# Shaping a nanobody against a DUF982 protein

Our starting design is a nanobody modelled against the helices of a DUF982 domain-containing protein from Hyphomicrobiales.

Target: MDYLHFFSPVRISRGQGHPVEEVDNVAEAMVFLRKWPTGRRGPVYQCALNCCAAALSGQMSAEEARKAFTGFARITRLLDDDMALPVAGENRADIYALRR

Starting nanobody: QVQLVESGGGLVQAGGSLRLSCAASGFTSTLMGRYWYRQAPGKEREWVAAIWIRIGITRYADSVKGRFTISRDNAKNTVYLQMNSLKPEDTAVYYCNVVLLSSDGDFYLYWGQGTQVTVSA

Numbering runs sequentially along each chain, without an antibody scheme. CDR1 lies against the target's P43, Q46 and C47, CDR2 reaches its N50, M60 and E64, and CDR3 stretches across its P43–C47 and K67–R74 segments. Every structure and outcome here is computed, and none has been tested experimentally.

Each step swaps nanobody residues in the working design, our best so far, and is judged against it.

## 1. M32Q

We begin in CDR1, where M32 packs against the target's C47. Glutamine is computed to be strongly unfavorable, and no reliable pose emerges. A polar amide probably suits this nonpolar contact poorly.

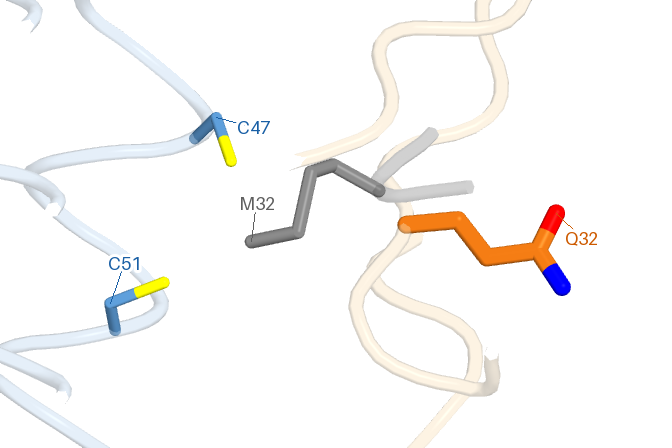
M32Q beside the target's C47 and C51, with the old side chain gray, the new one orange and target residues blue. In every panel, a dashed line is a polar contact in that particular model; only those that persist from model to model count as bonds in the text.

## 2. Y35W

Also in CDR1, Y35 touches the target's P43, Q46 and C47 and hydrogen-bonds to P43's backbone. Tryptophan is predicted to diminish binding. It still meets P43 and Q46 but loses C47 and the hydrogen bond, which suggests that tyrosine's hydroxyl matters.

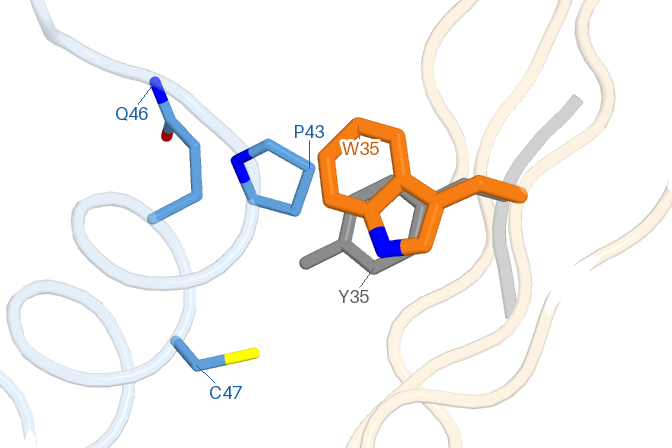
Y35W with the target's P43, Q46 and C47.

## 3. G33A and D106Y

G33 in CDR1 grazes the target's C47, while D106 in CDR3 forms a salt bridge with its R74. The pair is predicted to boost binding, and both swaps enter the working design.

A33 still only brushes C47, and Y106 packs against R74. Some contacts disappear, including the backbone bond from our S102 to the target's K67. Aromatic rings pair well with arginine, but we cannot credit either swap alone.

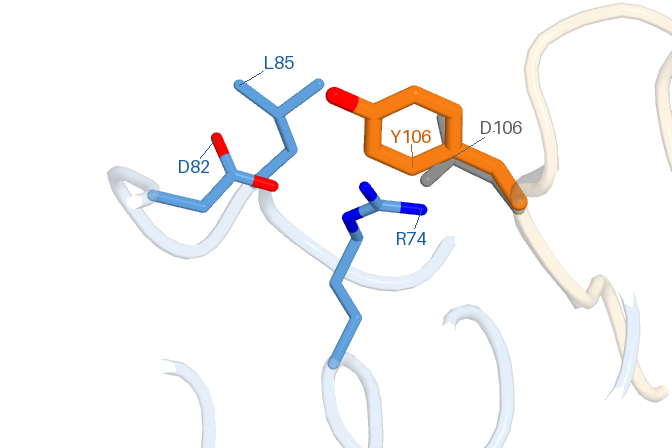
D106Y with the target's R74, D82 and L85.

## 4. G105Y

G105 in CDR3 hydrogen-bonds through its backbone to the target's R74. Tyrosine here is expected to hurt. Yet it keeps that bond and reaches the target's K67 and T70, while our D104 gains a backbone bond to R74. The contacts leave the setback unexplained.

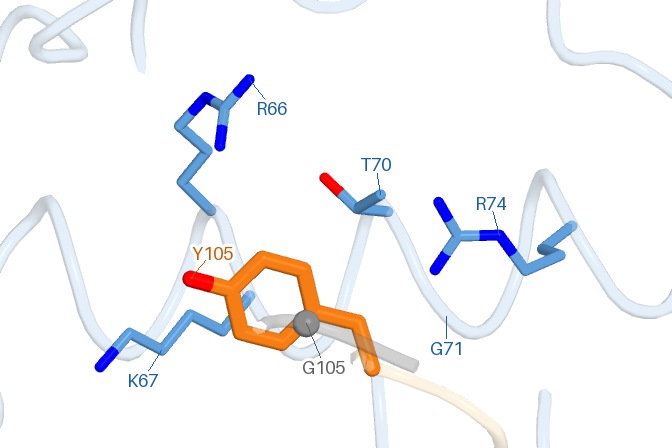
G105Y with the target's K67, T70 and R74.

## 5. L101W

L101 in CDR3 rests on the target's K67 and A68. Tryptophan is predicted to be very harmful, leaving the placement uncertain. Its double ring may be too large to lie against this helix.

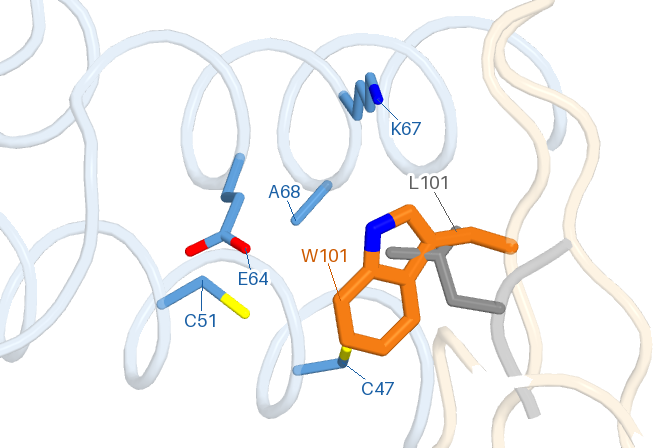
L101W with the target's E64, K67 and A68.

## 6. A33N and N97S

A33 in CDR1 skims the target's C47, and N97 at the base of CDR3 skims its P43. Together, the swaps are expected to hurt badly. No dependable pose results, and such faint contacts cannot tell us which swap is responsible.

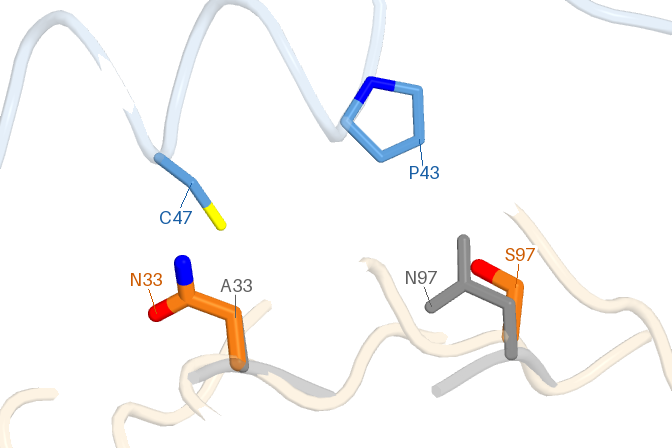
A33N and N97S, overlaid on the earlier pose, with the target's P43 and C47.

## 7. V99I

V99 in CDR3 packs against the target's C47. Isoleucine is computed to be unfavorable. It keeps C47 and adds the target's P43, but our Y37 and L109 both lose that proline. The extra carbon may crowd them out.

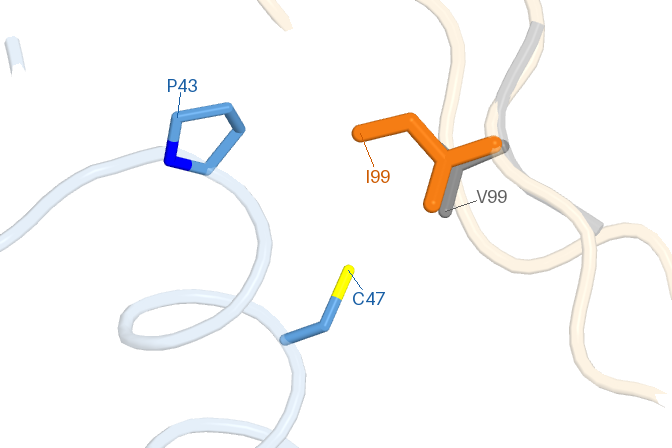
V99I with the target's P43 and C47.

## 8. Y35A

Back in CDR1, Y35 still packs on the target's P43 and bonds to its backbone. Alanine is predicted to diminish binding. It makes no lasting contact, and our F107 loses the target's F72. Like tryptophan, alanine lacks the hydroxyl that seems to secure this spot.

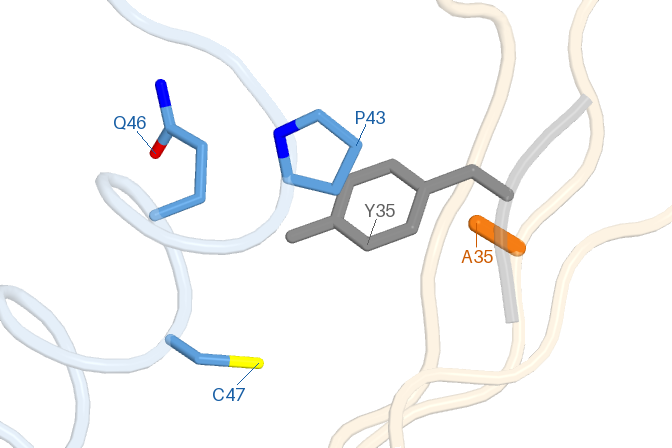
Y35A with the target's P43, Q46 and C47.

## 9. R54T and Y110F

R54 in CDR2 lies on the target's M60 and forms a salt bridge with its E64. Y110 in CDR3 touches the target's G89. The pair is predicted to be harmless but brings no clear gain, so we keep neither. T54 only brushes M60, and F110 grazes the target's E90. The salt bridge may be dispensable.

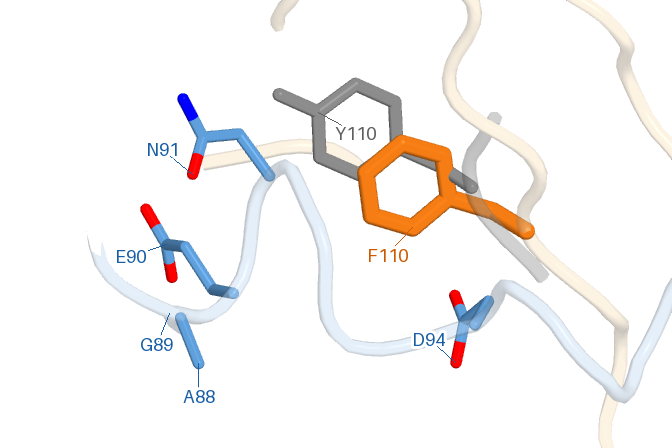
Y110F with the target's G89 and E90.

## 10. A33Y and L109M

A33 in CDR1 lightly touches the target's C47, and L109 in CDR3 covers its P43. This combination is computed to be highly unfavorable, with no trustworthy pose. Tyrosine may overfill a tight space, or flexible methionine may cover the proline less well.

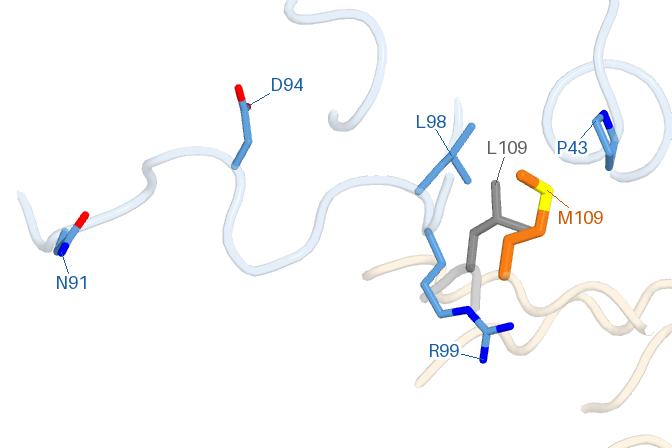
L109M with the target's P43, L98 and R99.

## 11. G105A

We return to G105 in CDR3 and its backbone bond to the target's R74. Alanine is expected to help, and it joins the working design. The bond survives, A105 packs against the target's K67 and T70, and our D104 bonds to R74.

Tyrosine makes these same contacts, so the difference probably lies in size. A methyl group may fill the space and steady the loop without crowding it.

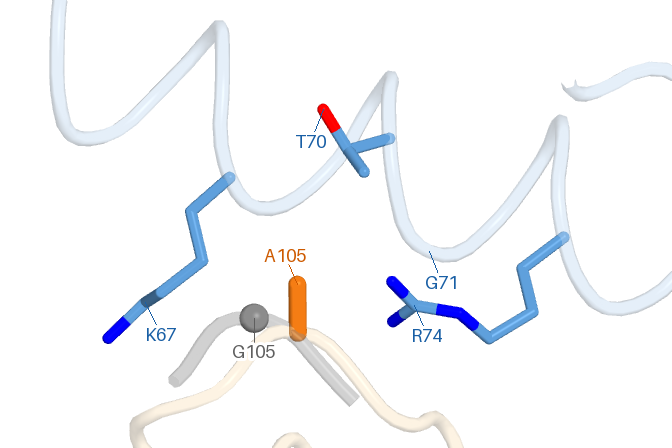
G105A with the target's K67, T70 and R74.

## 12. Y35L and L101S

Y35 in CDR1 holds the target's P43 by packing and a hydrogen bond, while L101 in CDR3 covers its K67 and A68. The pair is predicted to diminish binding sharply, and no convincing pose is found. Losing tyrosine's hydroxyl, leucine's nonpolar surface, or both could account for that.

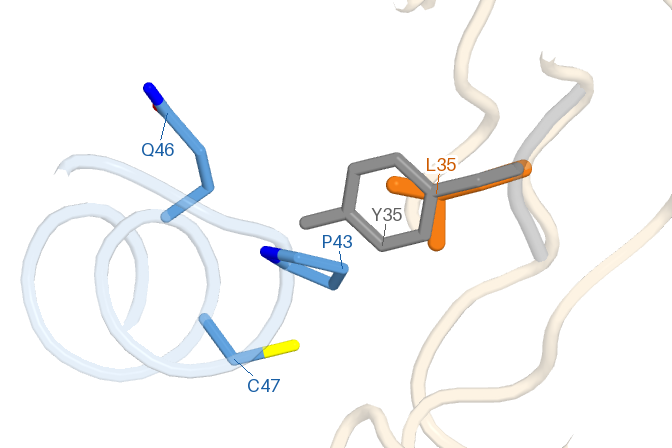
Y35L, overlaid on the earlier pose, with the target's P43, Q46 and C47.

## 13. Y106P

Y106 in CDR3 lies against the target's R74. Proline is expected to hurt severely, with the pose left unresolved. It removes the aromatic ring and may also distort the neighboring backbone that bonds to R74.

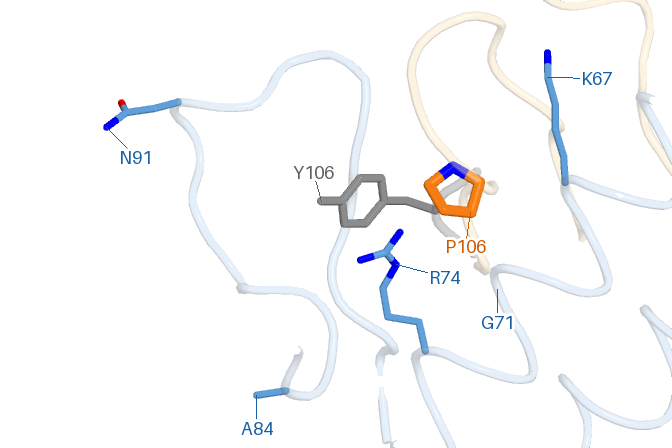
Y106P with the target's K67, G71 and R74.

## 14. R54G and A105G

R54 in CDR2 contacts the target's M60 and E64, while A105 in CDR3 meets its K67, T70 and R74. The two glycines are computed to be strongly unfavorable.

The pose shifts and G54 has no stable contact. G105 keeps only its backbone bond to R74, and our D104 loses its own. Undoing step 11 probably contributes, though we cannot apportion the loss.

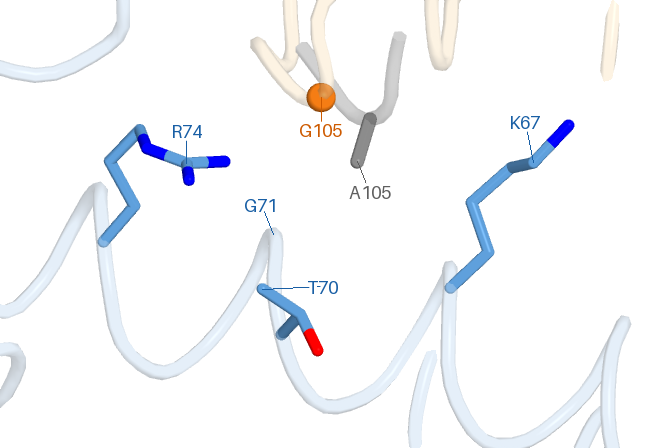
A105G with the target's K67, T70 and R74.

## 15. R54V

Now we change CDR2's R54 alone, with its packing on the target's M60 and salt bridge to E64. Valine is predicted to be helpful, and we carry it forward.

It keeps M60 and gives up the bridge. Our W52 gains the target's Q46 and C47, and our I55 gains its N50. A compact nonpolar side chain may let the loop settle closer.

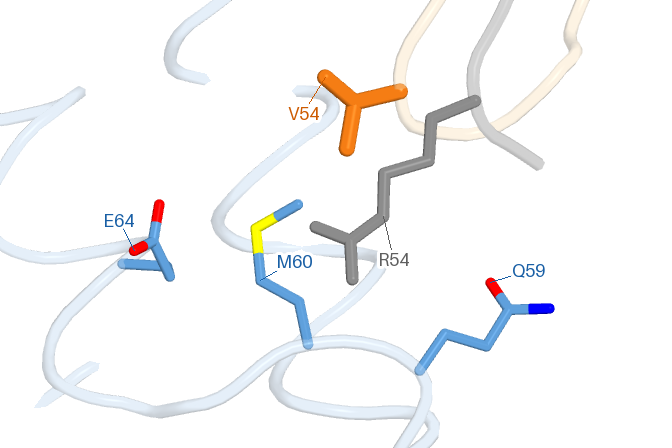
R54V with the target's Q59, M60 and E64.

## 16. V54I

V54 in CDR2 rests on the target's M60. Isoleucine is computed to be about neutral, so valine stays. I54 has no persistent contact, while our R59 gains a hydrogen bond to the target's Q46. Touching M60 therefore seems optional.

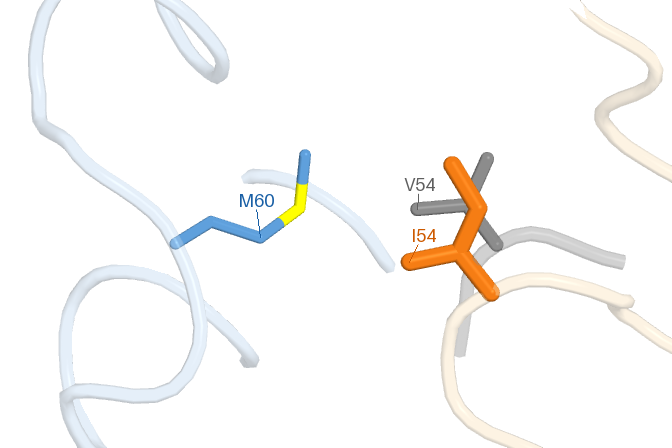
V54I with the target's M60.

## What this target wants

The best design, from step 15, carries G33A, R54V, G105A and D106Y. It is predicted to bind far better than the start, with a confidently modelled interface.

Final nanobody: QVQLVESGGGLVQAGGSLRLSCAASGFTSTLMARYWYRQAPGKEREWVAAIWIVIGITRYADSVKGRFTISRDNAKNTVYLQMNSLKPEDTAVYYCNVVLLSSDAYFYLYWGQGTQVTVSA

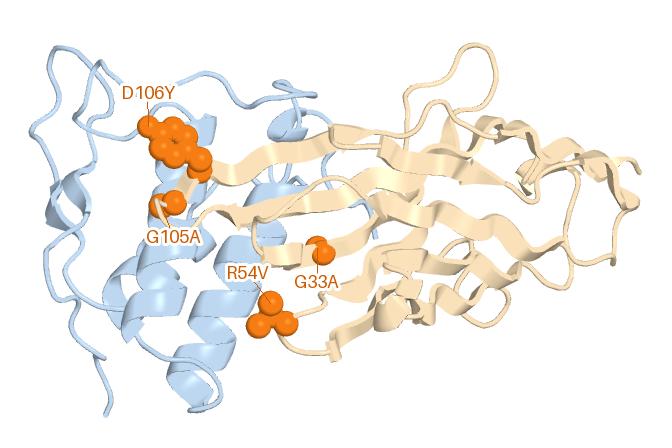
The final complex, target pale blue and nanobody pale orange, with side chains changed from the start as orange spheres.

The predictions favor well-fitted nonpolar cover for the target's helices. In CDR3, V99 meets C47, L101 meets K67 and A68, and L109 covers P43 and V44. Our F107, never varied, spans the target's V44, C47, A68, G71 and F72. In CDR1, tyrosine is preferred at 35, where it bonds to the target's P43 backbone.

Near the target's R74, the favored arrangement is backbone bonds from our D104 and A105, a small side chain at 105, and Y106 alongside. In CDR2, valine or isoleucine at 54 serves better than arginine, and the final W52 and I55 cover the target's N50. A framework salt bridge also links our E44 to the target's R99.

The predictions argue against glutamine at nanobody position 32, extra bulk at 99 or 101, a large ring at 105, and proline at 106. They favor side chains that fit, since added contacts alone do not ensure a better design.